The target is N-acetyltransferase GCN5 from Alteromonadaceae, possibly a single domain of it.

Target sequence: MLIREAQAFDIVDFNRIRNQLSDNTLPDDISISQNCYLNYLTKYGKGWVAMQNNLITGYVICSKKESSIWALFVDQAHHRQGIGSALLTQAINWLNQNGINKVYLSTGQNSQAEHFYQKQGWQKGSLLNNGQVTYSLSTL

Starting nanobody, numbered sequentially along the chain: QVQLQESGGGLVQAGGSLRLSCAASGNHVRIIGGGWYRQAPGKEREFVAGINDDRTLYADSVKGRFTISRDNAKNTVYLQMNSLKPEDTAVYYCAAVGEYSNRLYWGQGTQVTVSS

In silico complex, binder last:
Amino acid sequence: MLIREAQAFDIVDFNRIRNQLSDNTLPDDISISQNCYLNYLTKYGKGWVAMQNNLITGYVICSKKESSIWALFVDQAHHRQGIGSALLTQAINWLNQNGINKVYLSTGQNSQAEHFYQKQGWQKGSLLNNGQVTYSLSTL
Amino acid sequence: QVQLQESGGGLVQAGGSLRLSCAASGNHVRIIGGGWYRQAPGKEREFVAGINDDRTLYADSVKGRFTISRDNAKNTVYLQMNSLKPEDTAVYYCAAVGEYSNRLYWGQGTQVTVSS
Repeated sequence: MLIREAQAFDIVDFNRIRNQLSDNTLPDDISISQNCYLNYLTKYGKGWVAMQNNLITGYVICSKKESSIWALFVDQAHHRQGIGSALLTQAINWLNQNGINKVYLSTGQNSQAEHFYQKQGWQKGSLLNNGQVTYSLSTL
Repeated sequence: QVQLQESGGGLVQAGGSLRLSCAASGNHVRIIGGGWYRQAPGKEREFVAGINDDRTLYADSVKGRFTISRDNAKNTVYLQMNSLKPEDTAVYYCAAVGEYSNRLYWGQGTQVTVSS
């Protein structure tokens, strides 16, 4: 497993990985536009990709603007290999280096991702109107 | 240290074509994906086109006029630029990813100037 900084040309794989993890949830196809990805990779934050056998197996994008993990997705075929944790560590370290010591995210209520974040020590917050639950992590 | 070498830039009349090339100079690094960025004087660098595996992505301003491609045998990424406009004038930069590497390689840039 190799991790590198994400670049604009990696966007071609982001929707592939994201769509593989969608198991028919509603809304079923909120496409993230190319320009939205570009803004978060350049203006609002930074991203990283995990590589295995020259394939992108996961990605993380964080937002300095929102003090958040904006996206974290791992290819379904590569789950439970520590890829999500390694990507998350990269994003948190970068946010900490940028003076951000409390990091936020949201994820689906009762999802596998919720269990993952709880194991990583994130604190559960409020249920949002869209069926998502907020989480936060204080780091130092 | 491996560097990317851009070539194929130059001066061209509006409506003309240029083909940029981006190849690794040095040993043993096989390019598996890459992209092109450009920067006009006084402007921020912007994404132009990318290729990862066989999938391609284009900025809206160049879609339909530019084509990115890859030649694995030559370890080279290409940008075919057709129907060039004065607004395409910029320094063009290549970025690429090597096989089995976490390194991202950048070129030094090549000037493209489109005169009216």

Every structure and binding effect described here is predicted by computation rather than measured.

## Mutant 1

What happens when the nanobody's CDR3 takes Tyr100 to Leu and Leu104 to Glu?

Result: The mutant is less likely to bind, by the model, and has no reliable pose. Tyr100 touches target Asn54 in the parent sequence, and Leu104 lies against target Gln7 and Phe9. A charge may suit that aromatic neighbor poorly, though either substitution could be responsible.

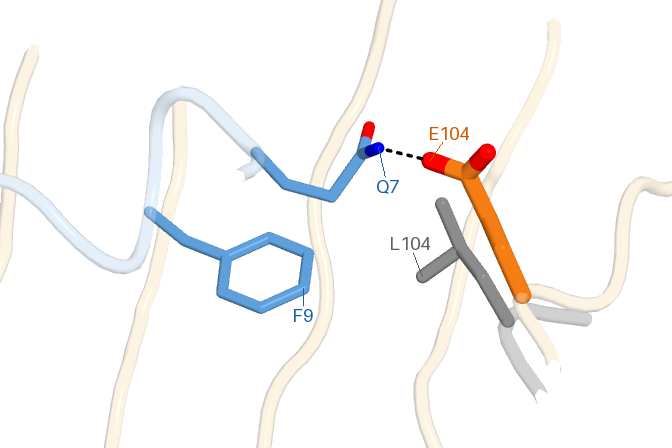
Leu104 to Glu beside Gln7 and Phe9, with the old side chain gray, the new one orange and target residues blue. Throughout, dashed lines are the polar contacts of just the one model drawn; the text counts only contacts that most of the models share.

## Mutant 2

What about Ile32 to Leu in CDR1, with Asn52 to Pro and Thr56 to Ser in CDR2?

Result: By the model, binding is less likely, and placement is uncertain. Ile32 originally meets target Asn54, while Thr56 only grazes target Val12. Proline cannot donate the hydrogen bond Asn52 makes to target Asp13, one possible cause.

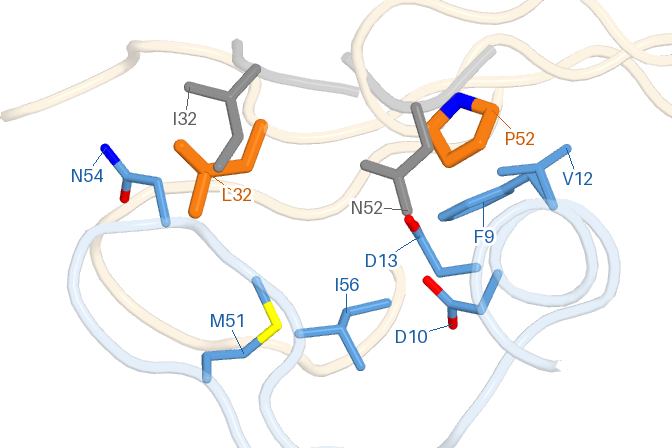
Asn52 to Pro and Ile32 to Leu, overlaid on the parent pose near target Asp13 and Asn54.

## Mutant 3

What does Leu104 to Ile do alone?

Result: The model finds this mutant more likely to bind, and it becomes the parent sequence. The side chain keeps target Gln7 and trades Phe9 for Arg4. Isoleucine branches closer to the backbone, which may fit better against arginine's aliphatic stem.

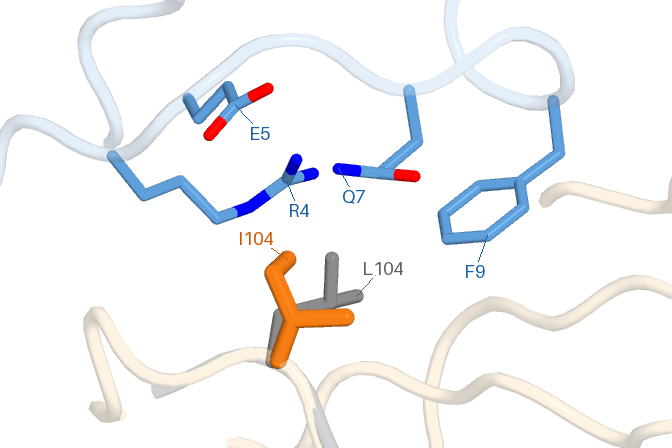
Leu104 to Ile among target Arg4, Gln7 and Phe9.

## Mutant 4

How does Leu57 to Ile fare in CDR2?

Result: Binding is far less likely, by the model. Leu57 sits against target Ile11, Val12 and Gln34, whereas the mutant has no dependable pose. Both residues are hydrophobic, so shape probably matters in this setting.

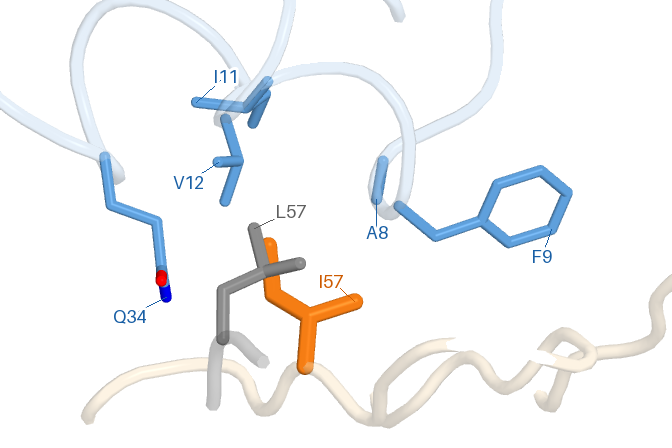
Leu57 to Ile near target Ile11, Val12 and Gln34.

## Mutant 5

What follows from Ile32 to Pro?

Result: The model rates the mutant much less likely to bind and cannot place it confidently. Proline may sacrifice isoleucine's packing against target Asn54, or bend CDR1 unfavorably.

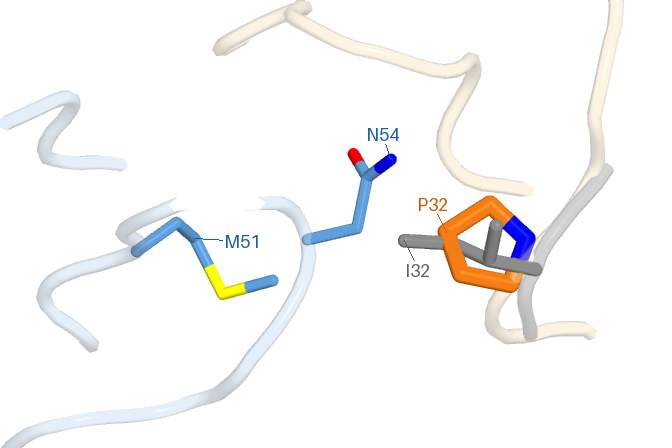
Ile32 to Pro beside target Met51 and Asn54.

## Mutant 6

And Gly34 to Thr in CDR1, paired with Leu57 to Phe?

Result: Predicted binding becomes far less likely, with no settled pose. Gly34 skims target Phe9, and Leu57 rests on target Ile11, Val12 and Gln34. Both replacements are larger, so either might crowd the interface.

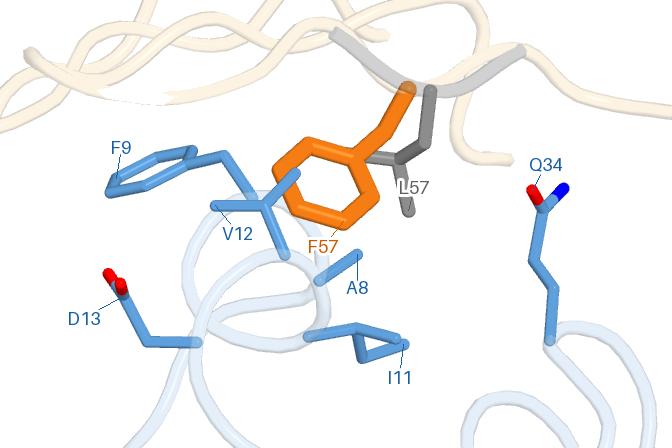
Leu57 to Phe, overlaid on the parent pose near target Ile11, Val12 and Gln34.

## Mutant 7

What comes of Gly34 to Ser, Gly50 to Leu and Tyr100 to His?

Result: This combination is much less likely to bind, by the model, and its position is unresolved. Both glycines lie at the edge of target Phe9, where leucine especially might not fit. Histidine could also disturb the contact with target Asn54.

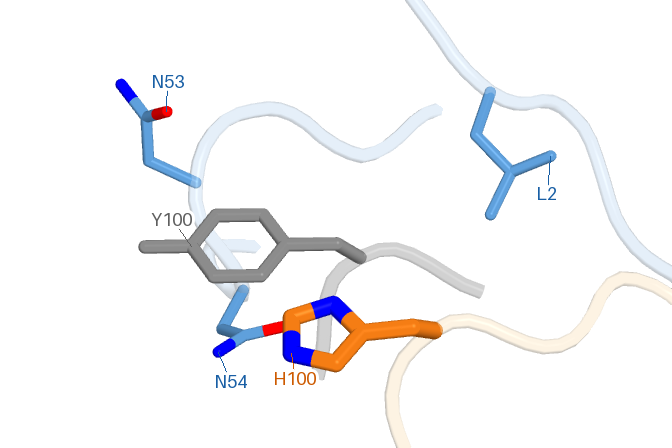
Tyr100 to His near target Leu2, Asn53 and Asn54.

## Mutant 8

What is the effect of Leu57 to Tyr?

Result: The model makes binding far less likely and offers no trustworthy pose. A rigid ring with a polar tip may not fit where leucine meets target Ile11 and Val12.

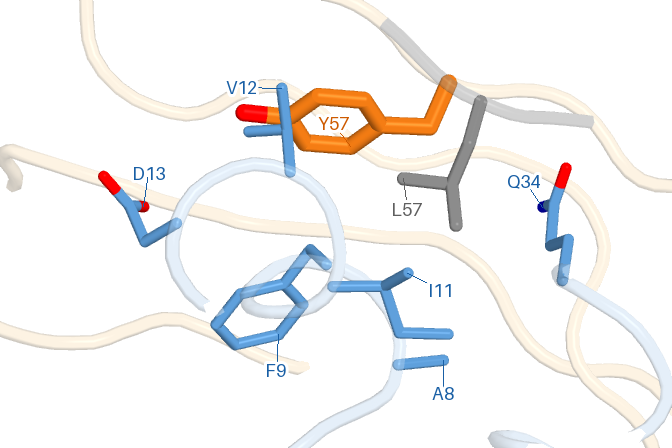
Leu57 to Tyr near target Ile11, Val12 and Gln34.

## Mutant 9

How does CDR1 respond to Gly35 to Val?

Result: The mutant is far less likely to bind, by the model. Glycine only brushes target Phe9, and with valine no clear pose emerges. The branched side chain may lack room or strain the nanobody's backbone.

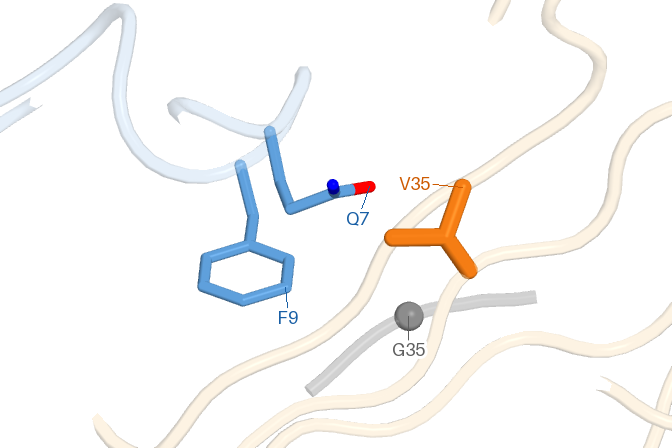
Gly35 to Val beside target Gln7 and Phe9.

## Mutant 10

What if Arg55 to Lys, Leu57 to Tyr and Tyr100 to Ser come together?

Result: By the model, binding is much less likely, with placement uncertain. Lysine retains the charge that lets Arg55 pair with target Asp13, while serine removes the ring near target Asn54. Tyr57 alone already gives a large predicted loss, so the others' effects are unclear.

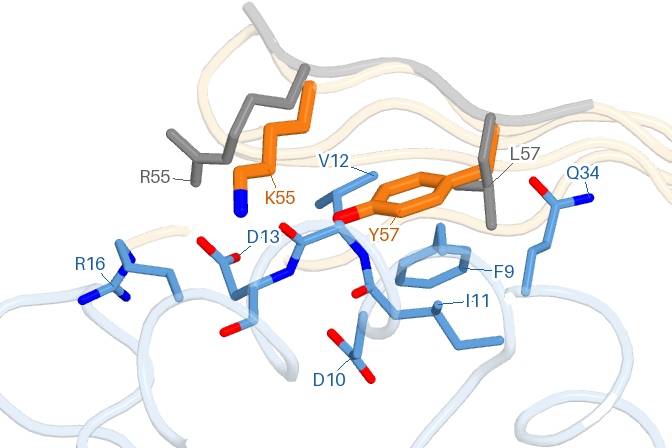
Leu57 to Tyr and Arg55 to Lys, overlaid on the parent pose near target Val12, Asp13 and Arg16.

## Mutant 11

What do Gly34 to Ala and, in CDR3, Val97 to Ala produce?

Result: The pair is more likely to bind, by the model, and is carried forward. Ala34 still skims target Phe9, and Ala97 keeps valine's contacts with target Arg4 and Phe9. Tyr100 loses its packing and backbone hydrogen bond to target Asn54. Small side chains may seat well around Phe9, but the contacts do not explain the gain.

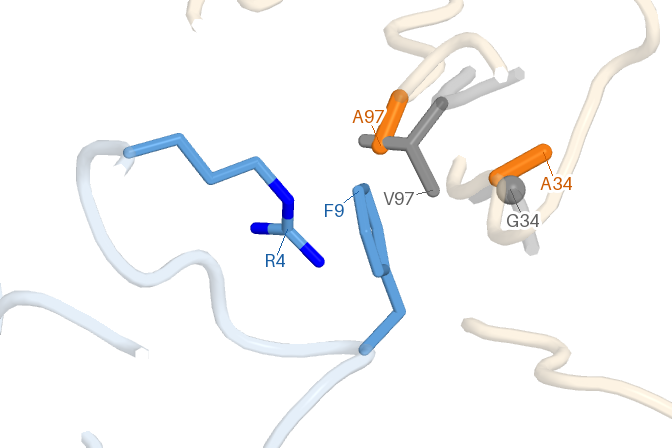
Val97 to Ala and Gly34 to Ala beside target Arg4 and Phe9.

## Mutant 12

What about Ala34 to Ile, Gly50 to Val and Ala95 to Leu?

Result: The model judges binding far less likely and finds no firm pose. All three positions border target Phe9 in the parent sequence, so their combined bulk may keep the surfaces apart.

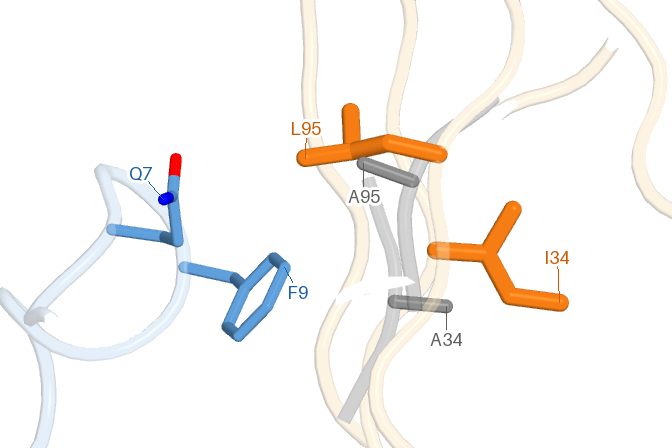
Ala95 to Leu and Ala34 to Ile near target Gln7 and Phe9.

## Mutant 13

How do Ala96 to Asn and Asn102 to Gln affect CDR3?

Result: They leave the nanobody less likely to bind, by the model. Position 96 still grazes target Phe9, and position 102 still rests on target Leu2. These unchanged contacts leave the decline unexplained.

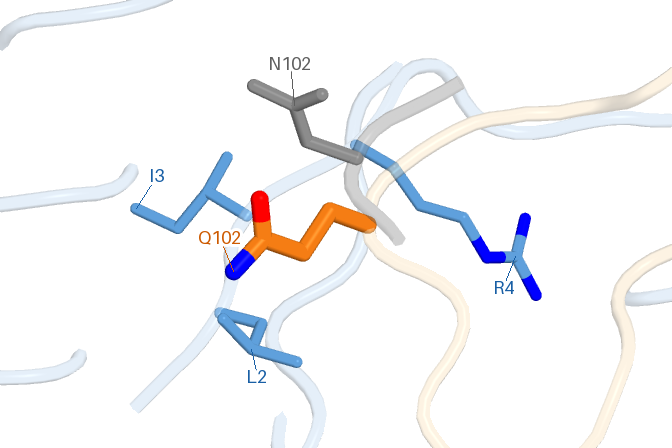
Asn102 to Gln beside target Leu2, Ile3 and Arg4.

## Mutant 14

What happens with Asp54 to His, Arg55 to Gly and Glu99 to Ala?

Result: Binding is more likely, by the model, making this the new parent sequence. Unlike the aspartate, the nanobody's His54 engages target Asp13, with packing and a hydrogen bond. Gly55 gives up the salt bridge to Asp13 but removes a positive charge near target Arg16. Ala99 loses the hydrogen bond to target Asn54.

Elsewhere, Asn52 gains a hydrogen bond to the backbone of target Phe9, and Leu57 packs against that residue. Relief of charge repulsion may contribute, though no substitution is isolated.

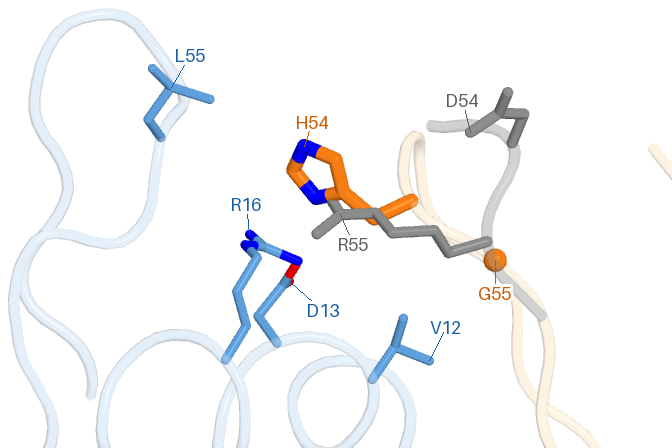
Arg55 to Gly and Asp54 to His near target Val12, Asp13 and Arg16.

## Mutant 15

What follows from Gly33 to Arg, Gly55 to Gln and Ile104 to Val?

Result: The model considers this mutant less likely to bind. Arg33 forms salt bridges with target Asp10 and Asp13 and packs against target Phe9 and Ile56, but approaches the positive target Arg4. Gln55 meets target Val12, and Val104 retains target Gln7. Meanwhile, the nanobody's Asn52 and His54 lose their hydrogen bonds to Phe9 and Asp13, respectively. Those losses and the repulsion may outweigh the new contacts.

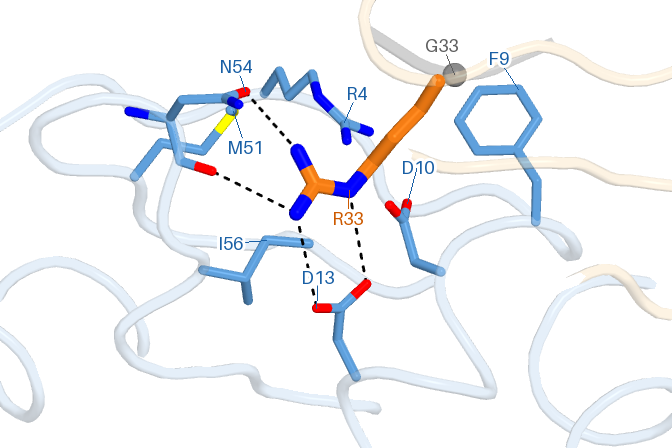
Gly33 to Arg among target Arg4, Phe9, Asp10 and Asp13.

## Mutant 16

How do Asn52 to Thr, Gly55 to Pro and Tyr58 to Lys fare?

Result: Together they make binding far less likely, by the model. Thr52 packs against target Val12 and Asp13 without asparagine's hydrogen bonds, and Pro55 makes no lasting contact. Lys58 lacks tyrosine's backbone hydrogen bond to target Gln34, although framework Asp60 now bonds there. Leu57 leaves target Ala8, Phe9 and Ile11, suggesting that CDR2 has shifted off its hydrophobic patch.

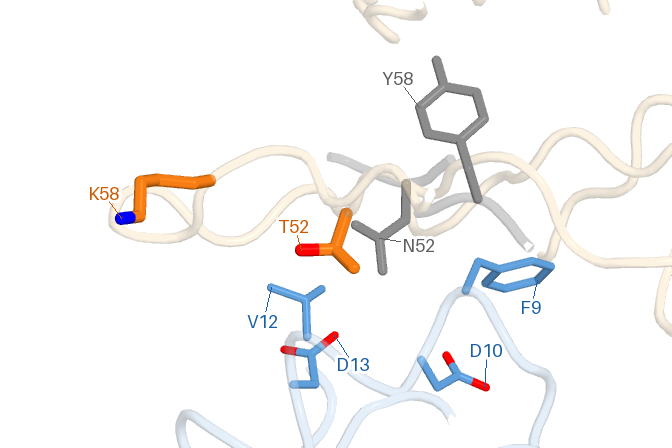
Asn52 to Thr and Tyr58 to Lys near target Val12 and Asp13.

## Mutant 17

What comes of Asn52 to Thr, Leu57 to Ile and Asn102 to Thr?

Result: This mutant is more likely to bind, by the model, and is kept. Thr52 replaces asparagine's hydrogen bonds with packing on target Phe9. Ile57 holds target Ile11 and Gln34, exchanging Ala8 and Phe9 for Val12. Thr102 keeps target Leu2 but releases Arg4. The nanobody's His54 adds a hydrogen bond to target Arg16, and Ile32 reaches target Met51. Since Ile57 alone fares badly in an earlier parent sequence, its fit probably depends on its neighbors.

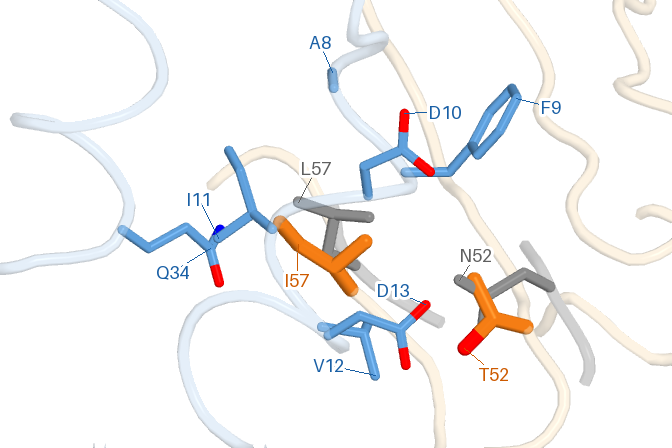
Leu57 to Ile and Asn52 to Thr near target Phe9, Ile11, Val12 and Gln34.

## What the predictions favor

Mutant 17 is the best overall, with a confidently modelled interface, and is predicted to be far more likely to bind than the starting nanobody.

Final sequence: QVQLQESGGGLVQAGGSLRLSCAASGNHVRIIGAGWYRQAPGKEREFVAGITDHGTIYADSVKGRFTISRDNAKNTVYLQMNSLKPEDTAVYYCAAAGAYSTRIYWGQGTQVTVSS

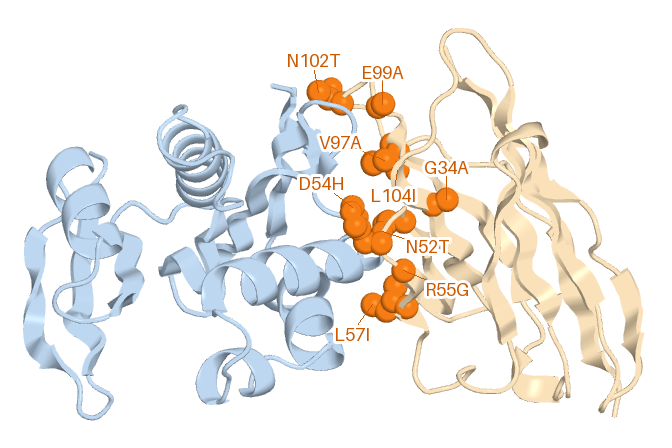
The final complex, with the target pale blue, the nanobody pale orange and side chains that differ from the start as orange spheres.

The predictions favor compact side chains around target Phe9: Ala97 and Thr52 against it, with glycine or alanine at nanobody positions 34, 35, 50 and 95. Aliphatic residues supply much of the remaining packing, with Ile104 on target Arg4 and Gln7, Ile32 on Met51 and Asn54, and Ile57 on Ile11, Val12 and Gln34. The nanobody's Phe47 covers target Ala8, and Thr102 meets target Leu2.

Among polar contacts, the favored design uses His54 to hydrogen-bond with both target Asp13 and Arg16, Tyr58's backbone with target Gln34, and Asp60 with target Asn35.

The model disfavors proline at nanobody position 32, valine at 35 and tyrosine at 57. Evidence from combined substitutions also cautions against bulk around target Phe9 and added positive charge near target Arg4, even when it brings new salt bridges.